# Swap by swap: a minibinder against a DUF2141 protein

The starting design is a 63-residue minibinder with three helices, docked mainly through helix 1 against a DUF2141 domain-containing protein from Alteromonadales.

Target: MNSTTLLFATITSLLLTTTTYAGEVEFNIDGVNDDSSKLYVQIFKGEENYQNGNAESATITKAKNGKASISFKNLDKGDYALRFFHDQNNNGKLETNLFGMPVEGYGFSNNAKPNFGPVSYQQIKFSVSDDVSKVVNESTVIY

Starting binder: MKKISREEFEEVIRFFQRHVAFNPNKESRKKILKKMEEYREILGEEDFKILREKFKKFLKDLE

In silico complex, binder last:
Amino acid sequence: MNSTTLLFATITSLLLTTTTYAGEVEFNIDGVNDDSSKLYVQIFKGEENYQNGNAESATITKAKNGKASISFKNLDKGDYALRFFHDQNNNGKLETNLFGMPVEGYGFSNNAKPNFGPVSYQQIKFSVSDDVSKVVNESTVIY
Amino acid sequence: MKKISREEFEEVIRFFQRHVAFNPNKESRKKILKKMEEYREILGEEDFKILREKFKKFLKDLE
Repeated sequence: MNSTTLLFATITSLLLTTTTYAGEVEFNIDGVNDDSSKLYVQIFKGEENYQNGNAESATITKAKNGKASISFKNLDKGDYALRFFHDQNNNGKLETNLFGMPVEGYGFSNNAKPNFGPVSYQQIKFSVSDDVSKVVNESTVIY
Repeated sequence: MKKISREEFEEVIRFFQRHVAFNPNKESRKKILKKMEEYREILGEEDFKILREKFKKFLKDLE
């Protein structure tokens, strides 16, 4: 009679705690001329996404006393850019019609100012790094 | 027909400055040029020339 030996393999569960970097960006907008209409705020990761309008995340908010503060959370490390517009006619678009007044406000990270040309990613980029849990950026609305 | 006011013309200039600033890629710039041409009739040739002169560097880069 052959003896059958049952090998019981103990599987030791290794609990791997991974620390996921979860950066936060706070974007502070001031100079908003109307609290009752919407601000459309976009964050982009990397130059290609900015060039192609492929936002990492977006949010809609309103100012209080001409100021707004927006947070984007759970961001990986990397370079980012912010832009926004103030939709004063509530059409959800940056464009105007022919003589469609009032003029909509806008802005970019790093308080970048245009000069009759495109605002480049290099002007507006900022870093989210492992060393800092929260990055603060600012812009004053341009009308 | 009523002549466009100075204020209305300044708003058109601000409109194009905003759209040029907000659209960093080449295809968007071509669409802005086409939109600018839509304003020719309303502005008249003198004001339209002034508009294009303001954006001459942007327009030159389109080729």

Binder A21 and F22, at the end of helix 1, sit against a target sheet carrying R83, F85, Y106 and F108. The target loop from P114 to V119 meets all three helices, while another loop, around target F99, meets the binder's N-terminal region and helix 2. All structures and outcomes here come from computation, with nothing measured.

Each trial swaps binder residues in the best design so far, which I call the parent.

## Trial 1: R18M

Binder R18, on helix 1, lies against target L94 and Y106 and hydrogen-bonds to the E104 backbone. Under R18M, predicted affinity hardly moves, and the parent stays. Methionine loses the hydrogen bond but touches the same residues, so nonpolar contact may be enough here.

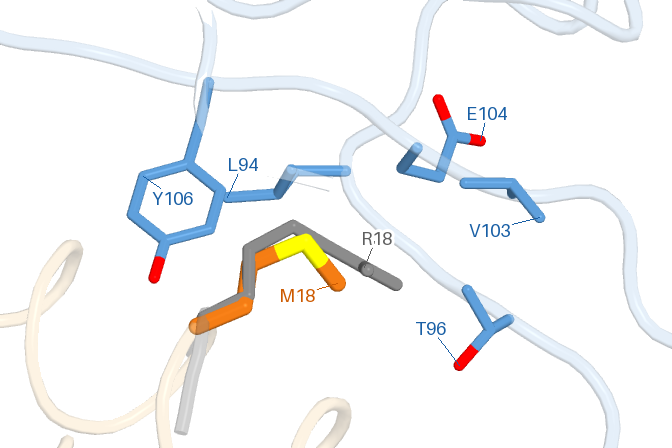
R18M near target L94, E104 and Y106, with the old side chain gray, the new one orange and target residues blue. Each close-up shows one of several predicted models, with close polar atoms joined by dashes; some don't hold up in repeat predictions, and the text doesn't count them.

## Trial 2: F15A

Binder F15, on helix 1, rests on target T96. With alanine there, affinity is expected to stay about level, and the swap is not kept. A15 only grazes target N97, M101 and P102, while neighboring binder contacts rearrange. The ring looks dispensable.

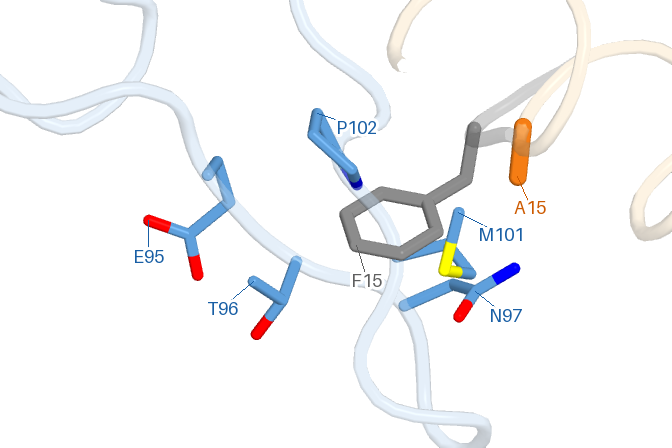
F15A beside target T96, N97, M101 and P102.

## Trial 3: A21K and F22Y

Binder A21 tucks against target F108 and P114 and makes a backbone hydrogen bond with V119. Binder F22 covers the sheet and target L94. The computed verdict on the pair is destabilizing for binding, so the parent stands.

No reliable bound arrangement emerges. Lysine may crowd a snug nonpolar site, or the tyrosine hydroxyl may lack a partner, but the effects cannot be separated.

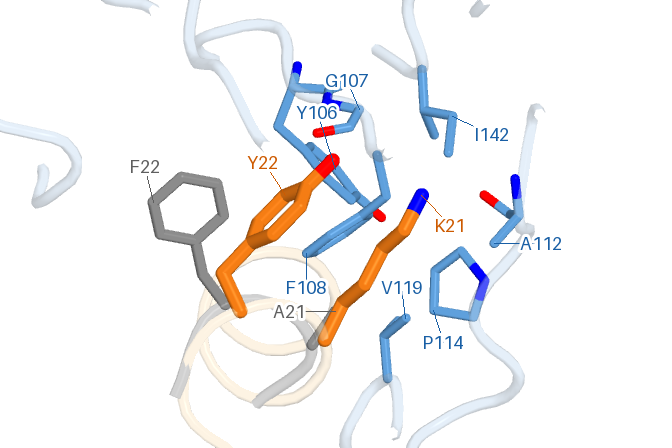
A21K and F22Y laid onto the parent's pose, near target Y106, F108, P114 and V119.

## Trial 4: I4V

Binder I4, just before helix 1, touches target F99. I4V has essentially no effect on predicted binding and is left behind. The shorter valine makes no consistent target contact, suggesting that this peripheral interaction contributes little.

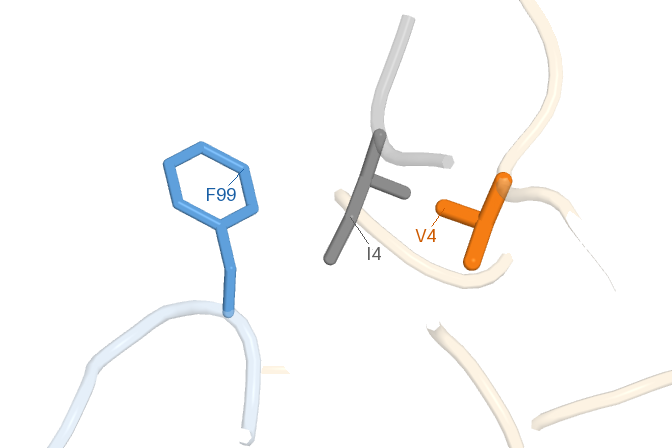
I4V near target F99.

## Trial 5: F22M

Binder F22 contacts target R83, F84, F85, L94, Y106 and F108, and its backbone hydrogen-bonds to R83. With F22M, the binder is predicted to hold the target more firmly, and this becomes the parent.

Methionine keeps all of that except the F84 contact. Its flexible chain probably settles among the target's aromatic side chains more comfortably than a rigid ring does.

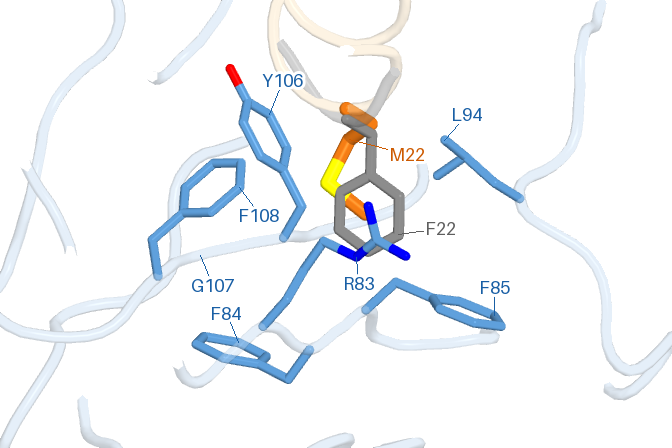
F22M against target R83, F85, Y106 and F108.

## Trial 6: Y39Q and F55Y

Binder Y39, on helix 2, leans on target L98, and binder F55, on helix 3, meets target F116. Under these swaps, modelled affinity moves downward, and both are dropped.

The variant cannot be placed with confidence. Losing a ring at 39 or adding a hydroxyl at 55 could each disturb hydrophobic packing.

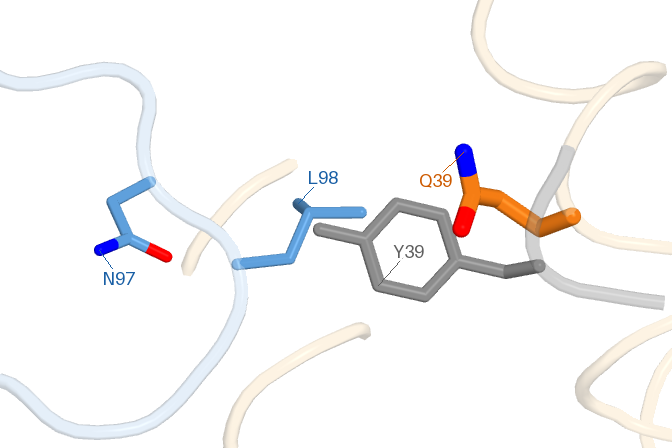
Y39Q beside target N97 and L98.

## Trial 7: R18K and Y39L

Binder R18 lies along target L94, E104 and Y106, bonding to the E104 backbone, while binder Y39 touches target L98. If both are swapped, affinity is expected to decrease, so the parent stays.

K18 keeps Y106 but bonds to the target P102 backbone instead, and L39 has no lasting contact. Either loss of packing could be responsible, and a new contact between binder F15 and target M101 apparently does not compensate.

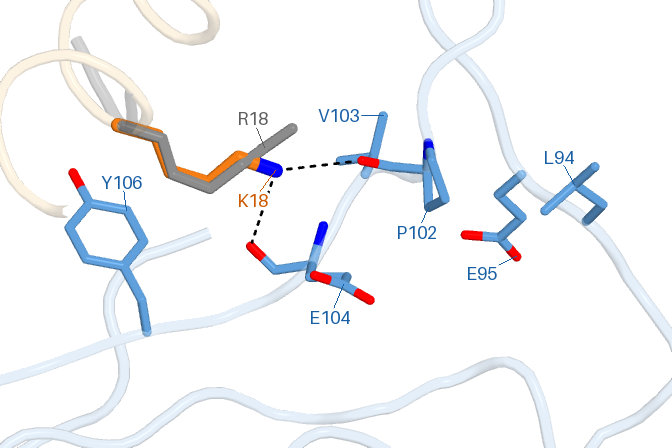
R18K near target P102, E104 and Y106.

## Trial 8: E8F and N25S

Binder E8, early in helix 1, touches target F99. Binder N25, in the following loop, just brushes target Q51. The pair is computed to destabilize binding and is discarded. F8 and S25 keep the same partners, so the contacts do not explain the decline.

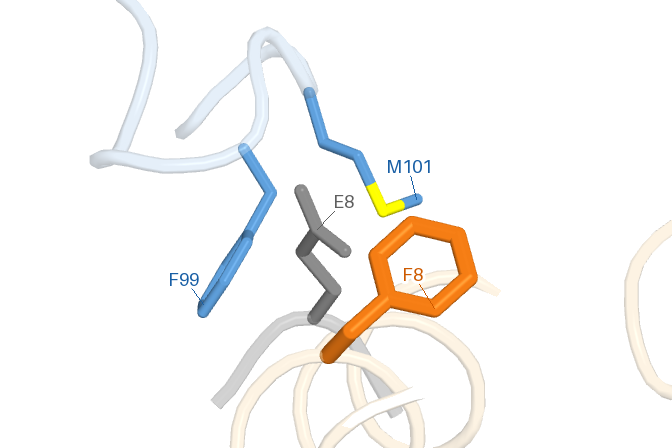
E8F beside target F99 and M101.

## Trial 9: Q17G and R18M

Binder Q17, on helix 1, sits against target P114 and F116 and hydrogen-bonds to the F116 backbone. Binder R18 holds the patch around target E104. Together, the swaps weaken predicted binding, and neither is kept.

No dependable pose results. Since R18M alone is neutral in trial 1, glycine is the likelier culprit: it removes the side chain and tends to loosen helices.

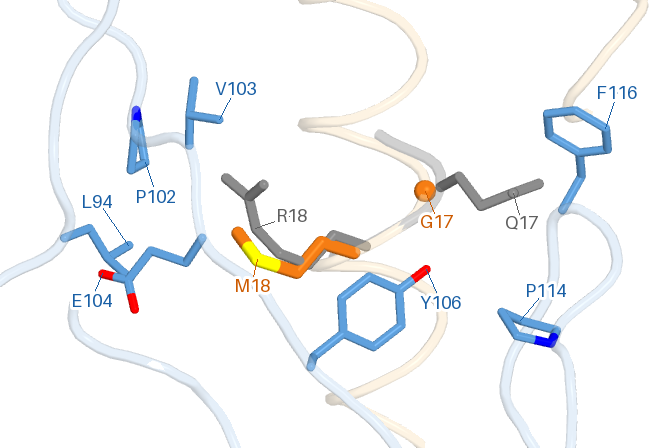
Q17G and R18M near target E104, Y106, P114 and F116.

## Trial 10: E8Q and R18D

Binder E8 contacts target F99, and binder R18 reaches target L94, E104 and Y106. With these swaps, the modelled binder holds the target less firmly, leaving the parent in place.

The docking is uncertain. Aspartate is short, suits helices poorly and would bring negative charge near target E104, although E8Q may also contribute.

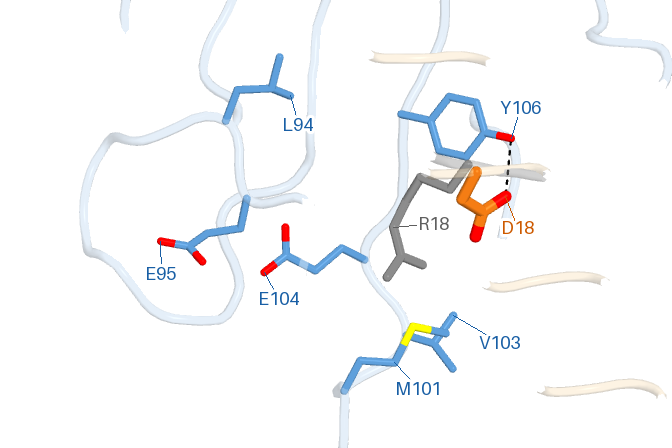
R18D near target L94, E104 and Y106.

## Trial 11: V20T and R29Q

Binder V20, on helix 1, rests on target G117 and P118, and binder R29, on helix 2, skims that same proline. Under this pair, predicted affinity moves sharply upward. Both swaps join M22 in the new parent.

T20 touches only G117, Q29 still skims P118, and binder F58 now reaches target G117. Threonine resembles valine in size but carries a hydroxyl, which may suit exposed loop backbone. These modest changes do not fully explain so large a gain, and neither swap can claim it alone.

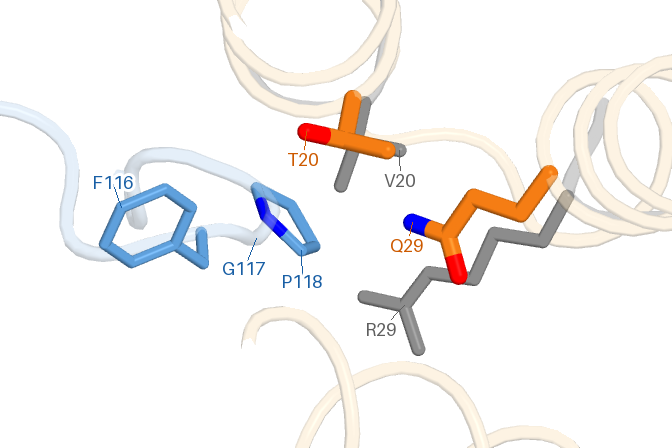
V20T and R29Q beside target F116, G117 and P118.

## Trial 12: R18Y and A21W

Binder R18 now contacts target E104 and Y106, while binder A21 nestles among target Y106, F108 and P114. With aromatics at both positions, affinity is expected to fall steeply, and the parent stands.

No convincing complex forms in the model. As in trial 3, a large residue at 21 plausibly does not fit, though Y18 may share the blame.

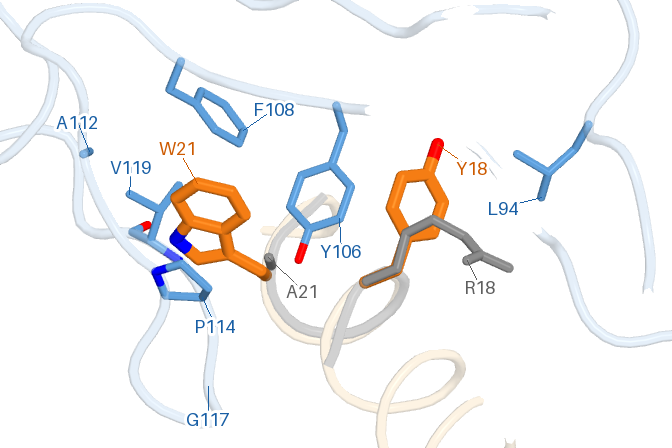
R18Y and A21W near target Y106, F108, P114 and V119.

## Trial 13: D47N

Binder D47, on helix 3, has no regular partner on the target. The predicted verdict is roughly neutral for binding, so D47 stays. Asparagine finds no partner either, which is probably why removing the charge matters little.

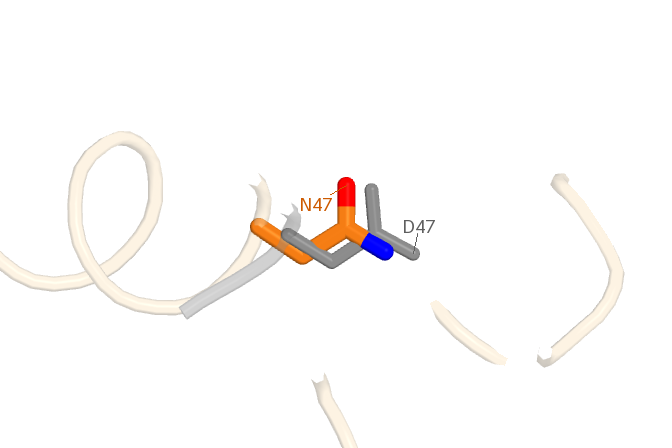
D47N, with no target residue close enough to draw.

## Trial 14: R18M and T20I

Binder R18 lies against target E104 and Y106, and binder T20 against target G117. The two swaps weaken computed binding and are dropped.

M18 keeps arginine's partners. I20 adds target P118 and binder F15 picks up target L98, but binder F58 loses G117. Given trial 1, suspicion falls on isoleucine, which lacks the hydroxyl and may nudge the loop away from helix 3.

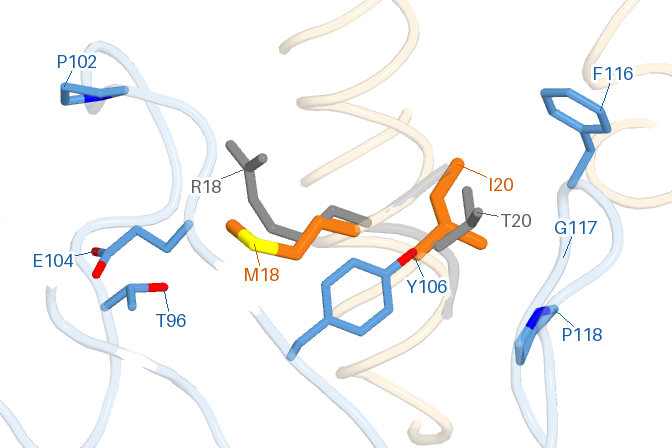
R18M and T20I near target E104, Y106, G117 and P118.

## Trial 15: R14V and F55M

Binder R14, on helix 1, lightly touches target Y143, and binder F55 presses on target F116. With both swapped, the binder is predicted to hold on far less firmly, so the parent remains.

There is no trustworthy pose to inspect. Methionine may give up useful ring-to-ring packing, and beta-branched valine may destabilize helix 1.

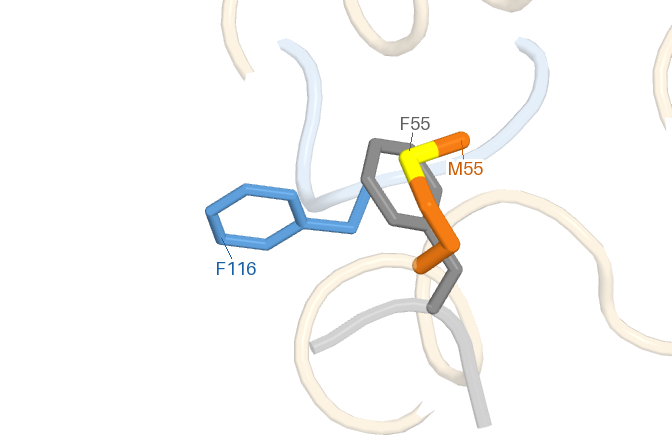
F55M laid onto the parent's pose, beside target F116.

## Trial 16: Q17E and R18M

Binder Q17 touches target P114 and F116, bonding to the latter's backbone, and binder R18 touches target E104 and Y106. Under these swaps, modelled affinity barely shifts, and the parent is retained.

E17 keeps the packing without the hydrogen bond, M18 adds target L94, and binder I42 loses target F99. The bond at 17 appears dispensable, unless methionine offsets its loss.

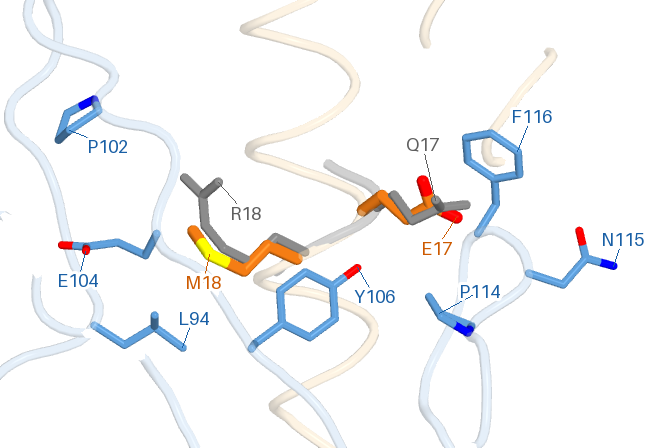
Q17E and R18M near target L94, Y106, P114 and F116.

## Trial 17: F15A and Q17N

Binder F15 now rests on target M101, while binder Q17 engages target P114 and F116. When both are shortened, affinity is expected to increase, and the variant becomes the parent.

N17 preserves the packing and backbone hydrogen bond, and A15 only grazes target N97. Binder T20 and Y39 gain hydrogen bonds to the backbones of target G117 and F99, respectively, while binder A21 loses target Y106. The smaller side chains may let the binder seat differently. F15A is neutral in trial 2, which hints at Q17N or the combination, but that parent differs.

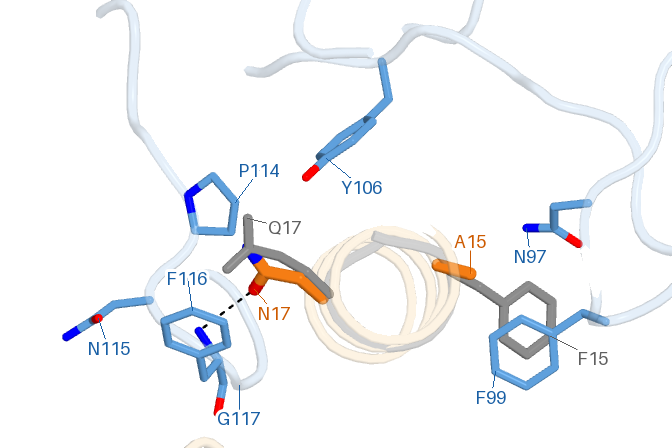
F15A and Q17N near target N97, F99, P114 and F116.

## Trial 18: M22F and Y39F

Binder M22 sits on target R83, Y106 and F108. Binder Y39 touches target F99 and bonds to its backbone. These swaps weaken predicted binding, and neither is kept.

F22 adds target F84 and F85, while F39 keeps its packing but loses the hydrogen bond. Trial 5 suggests that the ring at 22 fits less well despite touching more, and the missing hydroxyl may add to the cost.

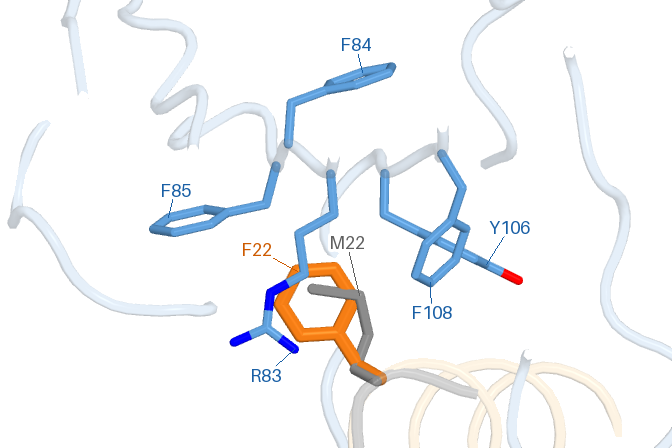
M22F against target R83, F84, F85, Y106 and F108.

## The final design

The best design comes from trial 17. It carries F15A, Q17N, V20T, F22M and R29Q, has a confidently modelled interface, and is predicted to bind far better than the start.

Final binder: MKKISREEFEEVIRAFNRHTAMNPNKESQKKILKKMEEYREILGEEDFKILREKFKKFLKDLE

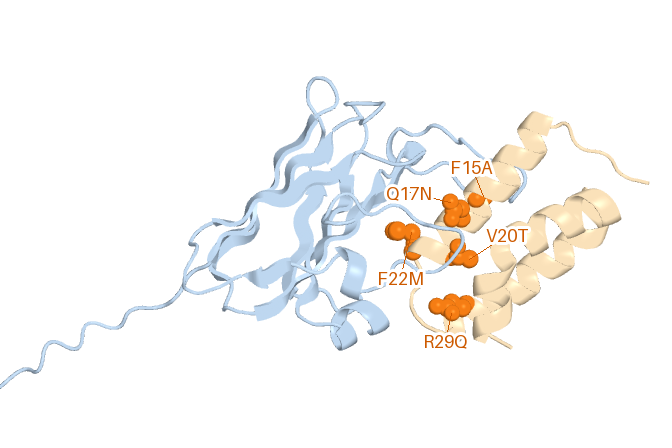
The final complex, with the target pale blue, the binder pale orange and side chains that differ from the start as orange spheres.

## What this target wants

At the sheet around target F108, the predictions favor a small residue at binder 21 and flexible methionine at 22, whose backbone bonds to target R83. F22M is the only gain traced to a single swap.

Along target P114 to P118, they favor compact polar side chains that bond to backbone, namely binder N17 and T20, backed by aromatic F55 and F58. At target F99, binder Y39 supplies both a ring and a hydrogen bond. These preferences are less certain because they rest on paired swaps or contacts alone.

Binder 18 accepts long arginine or methionine against target E104 and Y106, while 4, 15 and 47 tolerate the swaps tried. Judging from paired swaps, the predictions discourage bulk at 21, glycine at 17, isoleucine at 20, aspartate at 18, and replacing Y39 or F55.